# Mutating a nanobody against DnaC

The target is the bacterial DNA replication protein DnaC: MNENLSRTLRELRLGGMAETLEVRLQEASASKLTHLEFLELVLADESLVRGDRKIERGVRRAGFRDVRRLEDFDFAFNRSIDRAKVFELASGHFLRGAKDVLMCGPPGTGKSHLAQAIGHAVIRCGAVVYYRSIFDVVRDFLHDEAMGGEEKVLAKYLKPDLLIIDDMGMKQLPKRSGEYLFEIVMRRHEVRSTMMTTNRPLEDWGKLIGDVPSASAILDRFLQSAEIMKITGRSYRLKNAEKSSKGTKAPPGSTAETKE

The starting nanobody, numbered sequentially along its chain: DVQLVESGGGLVQAGGSLGLSCAASGTTISTYNMGWYRQAPGKQREMVATSLAGGFTAYADSAKGRFTISRDNAKNTVYLQMNSLKPEDTAVYYCNYVRFLGGGRVEEYWGQGTQVTVSS

Modelled complex:
Amino acid sequence: MNENLSRTLRELRLGGMAETLEVRLQEASASKLTHLEFLELVLADESLVRGDRKIERGVRRAGFRDVRRLEDFDFAFNRSIDRAKVFELASGHFLRGAKDVLMCGPPGTGKSHLAQAIGHAVIRCGAVVYYRSIFDVVRDFLHDEAMGGEEKVLAKYLKPDLLIIDDMGMKQLPKRSGEYLFEIVMRRHEVRSTMMTTNRPLEDWGKLIGDVPSASAILDRFLQSAEIMKITGRSYRLKNAEKSSKGTKAPPGSTAETKE
Amino acid sequence: DVQLVESGGGLVQAGGSLGLSCAASGTTISTYNMGWYRQAPGKQREMVATSLAGGFTAYADSAKGRFTISRDNAKNTVYLQMNSLKPEDTAVYYCNYVRFLGGGRVEEYWGQGTQVTVSS
């Protein structure tokens, strides 16, 4: 490869082309590609590299607890999950109409995995996603209050195409955190999509928020318009623990698995 | 100018096969989640298959084991191979994707549809 060409490509921020160009030149010679065909291929290489880097940044900015993929989810273990609906959400159509989503069901039934996997999938098609557990929400608004930067924190919650609030109802919200969360939900309603997961029955939601006067009305509006996915069935945590305890086929480190 | 053009529909006997194509122009499909939907008369449009960016695929329960979605990024085309067709598969089939333009702007792109009719 010409060293001047390689250097020029990197100076122009075309590092993806620089990485594949030698292989592409060999293929072009072997396949007798036209100059236009060759140019299209090397430009496509650069587009793919830039696309991959954009996805990587989007995943980091989302703040997922774990990077989850739909392919890693065992739908056969829990047939209460509407697989078609999950993949329809992953296509991103619900974001077009600013549709909100609620996943509810017992702990360990895959809600957090699915929410994060859907978030990851829509990032790949260009959506901006922000993921927070309810504990992160409490921490964000306590920390922001101490620093006096509540407007910057609100912007992080308001701007994403998809906001995911995980484990809603695992902790009663302090009044201030509850007020901010409901301002966020209200301002996002019918403008941008919000997805929530919860292990609490829907009738208990009024109690989760304490005495915030407008909370019931905002939650009722969210629940009336949201796509509701009820997920039941067996715990994936128990499935993994059961497999580990029966895993005598893996002698090294085959003692009872305690990771959970 | 983004266009999605479906083709390959037609009349087929139950148990037969059809291959659908969706050719895209004005966009590059490799970065998008592509889907096949269908709509039978009097019914709501439903997802049949999806191919996520990165190559992962999923199917509606009614299609699983019989239908295969694939894509050819070099030809900018998405395919749906439909085997063991049933009269219940009779519908107009659409391909689509969603694009995020930034600033909260979201666009949906749909093809014109291709009719699939399965006779008993």
């Amino acid at each position: 490869m010409n060293e001047n060409l390689s250097r020029t490509l990197r100076e122009l921020r075309l590092g993806g082309m620089a990485e594949t160009l030698e292989v592409r030149l060999q293929e072009a010679s072997a396949s007798k590609l036209t100059h236009l065909e060759f140019l299209e291929l090397v430009l496509a290489d650069e587009s793919l590299v830039r696309g991959d880097r954009k996805i990587e940044r989007g995943v980091r900015r989302a703040g997922f607890r774990d990077v989850r993929r739909l392919e890693d989810f065992d739908f056969a273990f829990n047939r209460s999950i509407d697989r078609a609906k999950v993949f329809e959400l992953a296509s991103g159509h619900f974001l077009r109409g600013a549709k909100d989503v609620l996943m509810c069901g017992p702990p360990g039934t895959g809600k957090s995995h699915l929410a994060q996997a859907i978030g990851h999938a829509v990032i790949r098609c260009g959506a901006v996603v922000y993921y927070r557990s309810i504990f992160d929400v409490v921490r964000d608004f306590l920390h922001d209050e101490a620093m006096g930067g509540e407007e910057k924190v609100l912007a992080k919650y308001l701007k994403p195409d998809l906001l995911i609030i995980d484990d809603m109802g695992m902790k009663q919200l302090p009044k201030r955190s509850g007020e901010y969360l409901f301002e966020i939900v209200m301002r996002r309603h019918e403008v941008r999509s919000t997805m929530m997961t919860t292990n609490r029955p829907l009738e208990d939601w009024g109690k989760l928020i304490g005495d915030v006067p407008s909370a019931s009305a905002i939650l009722d509006r969210f629940l009336q318009s949201a796509e509701i996915m009820k997920i039941t069935g067996r715990s994936y945590r128990l499935k993994n623990a059961e497999k580990s305890s029966k895993g005598t086929k893996a002698p090294p480190g085959s003692t009872a698995e305690t990771k959970e | 100018d983004v266009q999605l053009v479906e083709s390959g529909g037609g009349l087929v006997q139950a148990g037969g096969s059809l291959g659908l194509s969706c050719a895209a122009s004005g966009t590059t499909i490799s970065t998008y989640n592509m889907g096949w939907y269908r709509q039978a008369p009097g019914k709501q449009r439903e997802m049949v298959a999806t191919s996520l960016a990165g190559g992962f695929t999923a199917y509606a329960d009614s299609a699983k084991g019989r239908f295969t979605i694939s894509r050819d990024n070099a030809k900018n085309t998405v395919y749906l191979q439909m085997n063991s067709l049933k009269p219940e598969d009779t519908a107009v089939y659409y391909c689509n994707y969603v694009r995020f333009l930034g600033g909260g702007r979201v666009e949906e792109y749909w093809g014109q549809g291709t009719q699939v009719t399965v006779s008993s």

All structures and binding outcomes here are computed predictions, not laboratory measurements.

## V106L

Q: Is the V106L mutant worth synthesizing for tighter binding?

A: No, it is predicted to bind worse. Val106, in the binder's CDR3, rests against target Leu95 and Arg96, and its backbone hydrogen-bonds to Arg96. With leucine, no reliable complex emerges. Leucine is also hydrophobic but branches farther from the backbone, so shape may matter here.

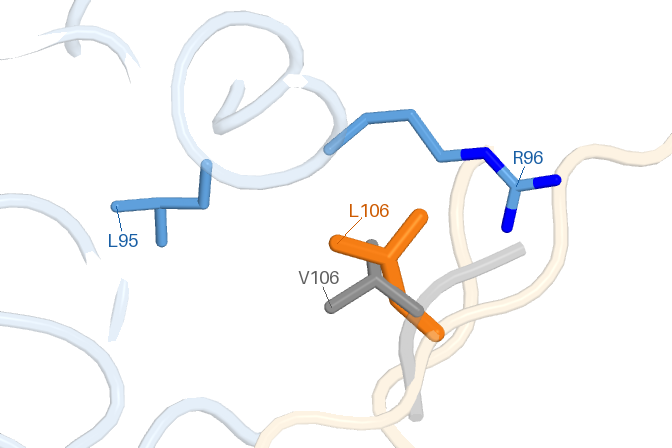
V106L beside target Leu95 and Arg96, with the old side chain gray, the new one orange and the target's residues blue. Each close-up shows one of several predicted models, with close polar atoms joined by dashes; some don't hold up in repeat predictions, and the text doesn't count them.

## G104Q

Q: How does G104Q affect the bound state?

A: The bound state is predicted to be destabilised. Gly104 in CDR3 only grazes target Asp161 and Arg192, yet the glutamine mutant has no dependable placement. Such light contacts explain little; perhaps the loop needs glycine's flexibility.

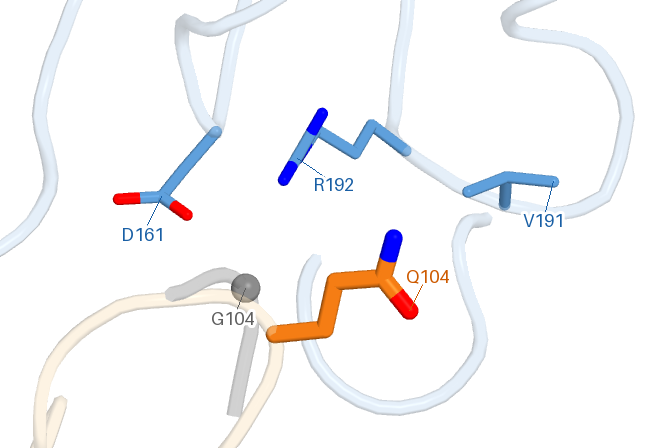
G104Q near target Asp161, Val191 and Arg192.

## V106I

Q: Does the V106I mutant hold the target more tightly?

A: Yes, according to the prediction, and it becomes the parent sequence. Isoleucine keeps valine's contacts with target Leu95 and Arg96, including the backbone hydrogen bond, and also reaches Asp161. The binder's Asn33 gains packing against target Ser91 and Cys125. Unlike leucine, isoleucine branches at the beta carbon, so it plausibly preserves valine's fit while filling more space.

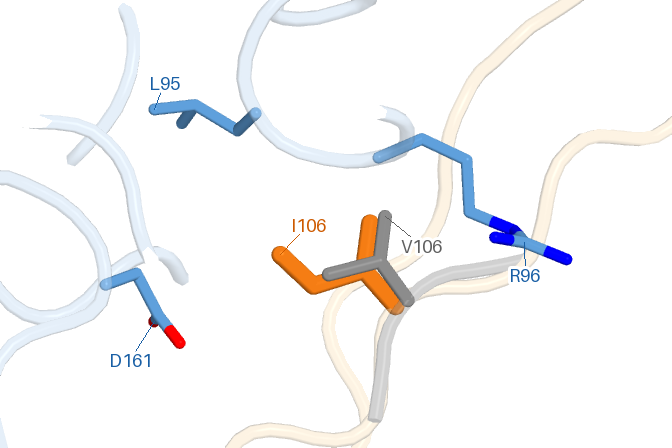
V106I with target Leu95, Arg96 and Asp161.

## A58F/I106V

Q: Determine whether binding rises after A58F/I106V.

A: No, predicted binding falls sharply. Ala58 in CDR2 lies against target Phe87, while returning to Val106 removes the added carbon. The mutant cannot be placed with confidence. It differs from the starting nanobody only at position 58, which suggests that phenylalanine crowds the target there.

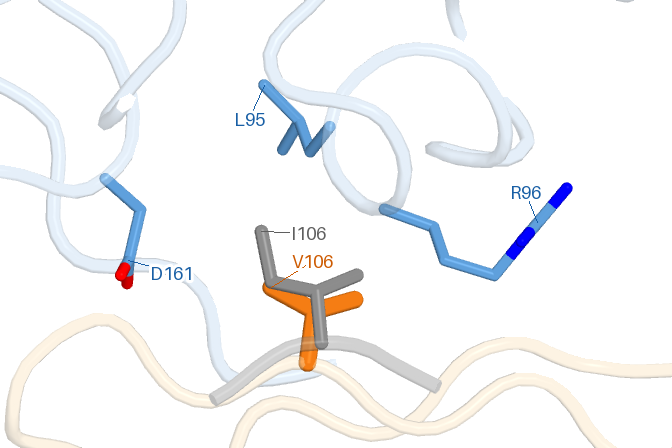
The I106V mutation with target Leu95, Arg96 and Asp161.

## A58I

Q: Would A58I be worth making to improve affinity?

A: No, it is expected to bind far worse. Replacing only the binder's alanine beside target Phe87 leaves no credible complex. Both isoleucine and phenylalanine could pack against an aromatic ring, so the likely problem is lack of room.

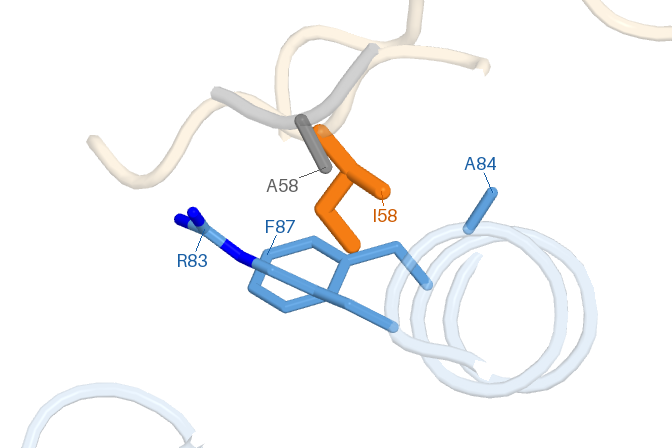
A58I laid onto the earlier design's pose, near target Arg83, Ala84 and Phe87.

## Y32F/N96R

Q: What is the impact of Y32F/N96R on the bound state?

A: The modelled bound state is strongly destabilised. Tyr32 in CDR1 only brushes target Cys125, whereas Asn96 in CDR3 packs against and hydrogen-bonds to target His93. The mutant has no trustworthy pose. A long, charged arginine could disrupt that close polar pairing, though neither mutation is tested alone.

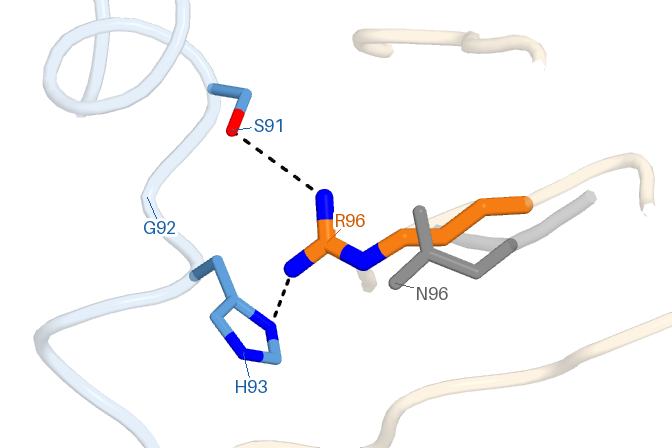
The N96R mutation beside target Ser91, Gly92 and His93.

## I106K

Q: Does I106K give the nanobody a firmer grip?

A: Seemingly not; its predicted grip loosens greatly. The binder's isoleucine touches target Leu95, Arg96 and Asp161, but lysine yields no convincing arrangement. Although it could in principle pair with Asp161, it gives up branched hydrophobic packing and brings positive charge toward Arg96.

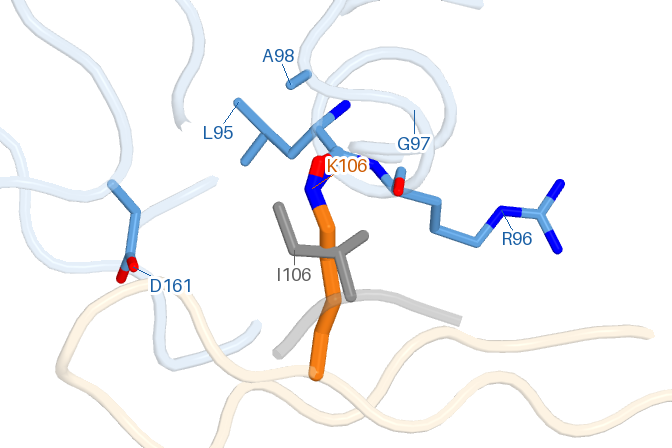
I106K among target Leu95, Arg96, Gly97, Ala98 and Asp161.

## I106T

Q: Determine whether I106T increases binding.

A: No, computed binding drops steeply, again without a reliable pose. Threonine is beta-branched but puts a hydroxyl where isoleucine offers hydrocarbon to target Leu95 and Arg96. Taken together, the mutants suggest that binder position 106 needs both beta branching and a nonpolar surface.

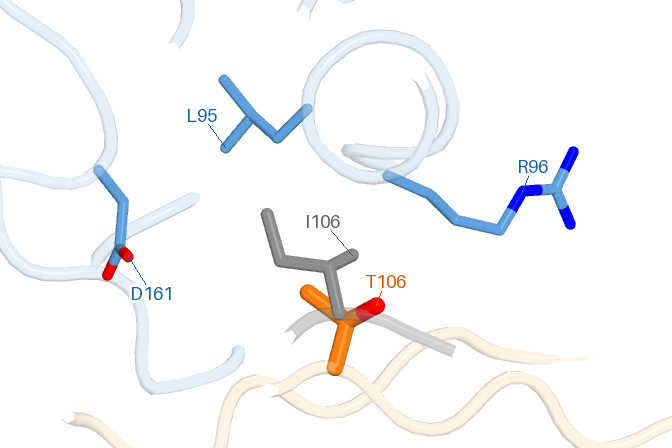
I106T next to target Leu95, Arg96 and Asp161.

## F100S

Q: If the goal is tighter binding, is F100S worth synthesizing?

A: Yes, it is predicted to bind better, and it becomes the parent sequence, keeping Ile106. Phe100 in CDR3 packs against target Leu95, Cys125, Gly126 and Ala127. Serine retains the last two contacts, hydrogen-bonds to Asp161 and forms a backbone-to-backbone hydrogen bond with Cys125.

Some packing is lost elsewhere: binder Asn33 against target Ser91 and Cys125, and binder Asn96 against target His93. The small polar side chain may compensate by letting CDR3 approach the target's backbone.

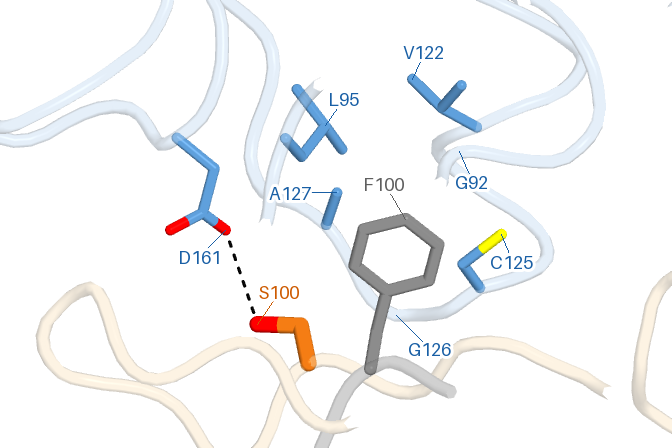
F100S with target residues including Leu95, Cys125, Gly126, Ala127 and Asp161.

## G54S/T57Y

Q: How would you characterise the effect of G54S/T57Y on the bound state?

A: It is stabilised in the prediction, and both CDR2 mutations join the parent sequence. Position 54 stays peripheral, grazing target Glu71 instead of Arg124. Thr57 has no persistent contact, whereas Tyr57 hydrogen-bonds through its backbone to target Arg83, which binder Ala58 now also touches.

The binder's framework Tyr37 switches its hydrogen bond from target His93 to Glu88 and packs there too. These changes suggest a small reseating of the nanobody, which cannot be credited to either mutation alone.

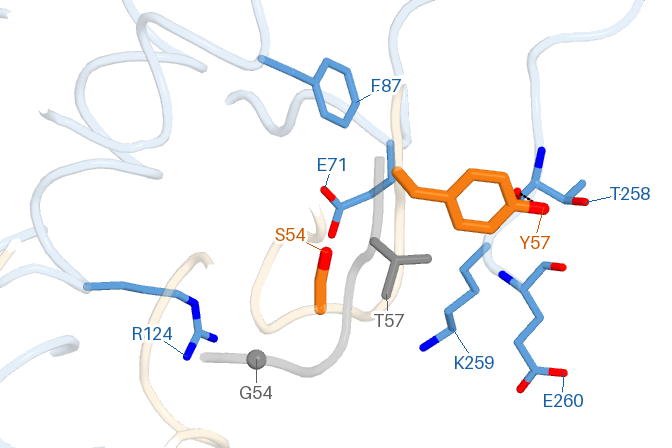
G54S/T57Y with target residues including Glu71, Phe87 and Arg124.

## V98T/R99K

Q: Does the V98T/R99K mutant hold on more tightly?

A: No, its modelled hold is much weaker. Val98 in CDR3 packs against target Ser91, Gly92 and His93; threonine trades this for a hydrogen bond to His93. Lys99, like the arginine before it, only skims target Cys125.

Binder Gly104 gains a backbone hydrogen bond to target Asp161, but binder Tyr37 loses target Glu88, and binder Ser100 loses a hydrogen bond that the parent sequence makes to target Gly126. Lost nonpolar packing at position 98 is a plausible cause, although the mutations are not separated.

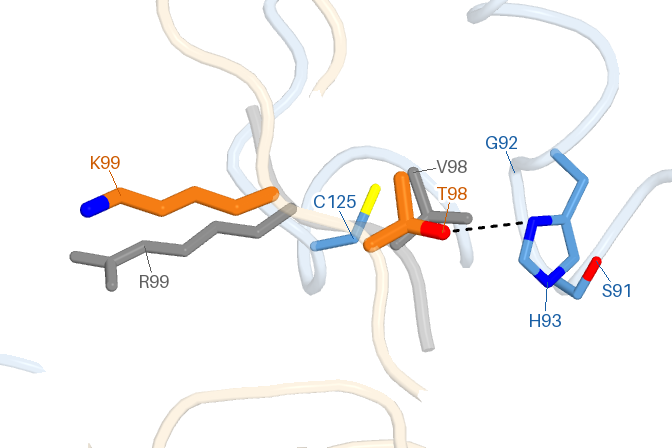
V98T/R99K beside target Ser91, Gly92, His93 and Cys125.

## S30L/S54R

Q: Determine whether binding goes up with S30L/S54R.

A: No, it is predicted to fall a long way. Position 30 in CDR1 just brushes target Leu48 before and after. Arg54 in CDR2 packs against Leu48, whereas serine grazes target Glu71.

Binder Phe56 gains contact with target Leu70, but binder Tyr37 returns from target Glu88 to His93, and binder Ala58 leaves target Arg83. The bulkier pair may undo the earlier reseating, with each mutation's share unknown.

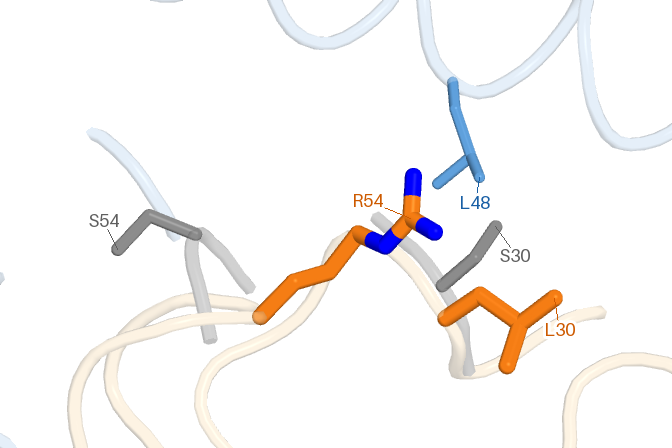
S30L/S54R near target Leu48, with the old binder laid onto the new pose.

## V98P/S100D

Q: Is V98P/S100D worth making in pursuit of tighter binding?

A: No, far weaker binding is expected. In the parent sequence, Val98 covers target Ser91 to His93, and Ser100 hydrogen-bonds to the backbone of target Cys125 and Gly126. The mutant finds no dependable pose. Proline could distort CDR3, and aspartate could be repelled by target Asp161; either or both may be responsible.

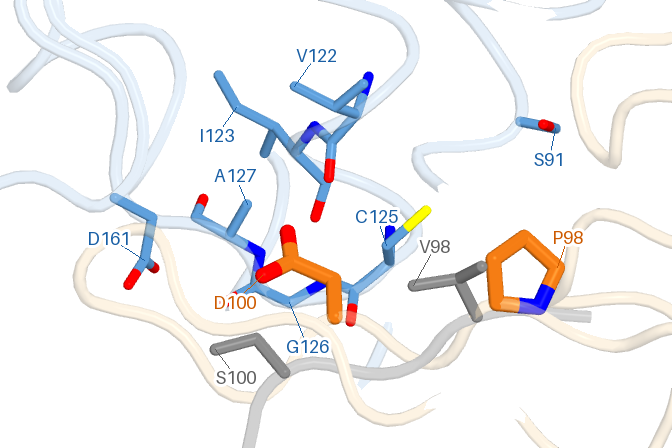
V98P/S100D laid onto the earlier design's pose, near target residues including Ser91, Cys125, Gly126 and Asp161.

## E107L

Q: What does E107L do to the bound state?

A: Its predicted stability is essentially unaltered, so the parent sequence stays. Glu107 in CDR3 makes only glancing contact with target Arg96, and leucine makes no lasting contact. Binder Gly104 gains a backbone hydrogen bond to target Asp161 while binder Ser100 loses its bond to target Gly126, changes that may offset each other.

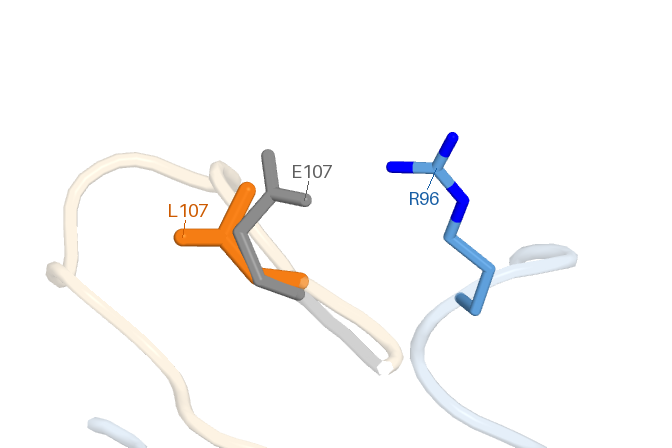
E107L near target Arg96.

## The overall best design

The best design carries G54S/T57Y/F100S/V106I and is predicted to bind far better than the starting nanobody, with a confidently modelled interface.

Its sequence is: DVQLVESGGGLVQAGGSLGLSCAASGTTISTYNMGWYRQAPGKQREMVATSLASGFYAYADSAKGRFTISRDNAKNTVYLQMNSLKPEDTAVYYCNYVRSLGGGRIEEYWGQGTQVTVSS

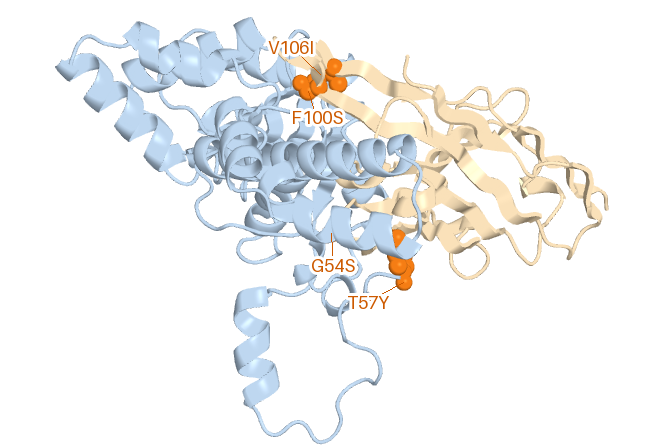
The final complex, with the target pale blue, the binder pale orange and side chains that differ from the start as orange spheres.

## What DnaC wants from a binder

The predictions favor surrounding two aromatic residues on the target. His93 is met by the binder's Tyr37, Asn96, Val98, Glu108 and Trp110, with hydrogen bonds from Asn96 and Glu108. Phe87 is covered by the binder's Thr50, Leu52, Phe56 and Ala58. Binder Asn33 adds hydrogen bonds to the backbone of target Ala90 and Ala121.

In CDR3, they favor a beta-branched hydrophobe at 106, preferably isoleucine, a small neutral polar residue at 100, glycine at 104 and probably valine at 98. In CDR2, they favor a small residue at 58 and the Ser54/Tyr57 pair, which accompanies contacts with target Arg83 and Glu88. Binder position 107 tolerates leucine without benefit.

They disfavor bulk at binder position 58, glutamine at 104, and leucine, lysine or threonine at 106. Arginine at 54 or 96, threonine or proline at 98, and aspartate at 100 also look risky, though each appears only alongside a second mutation.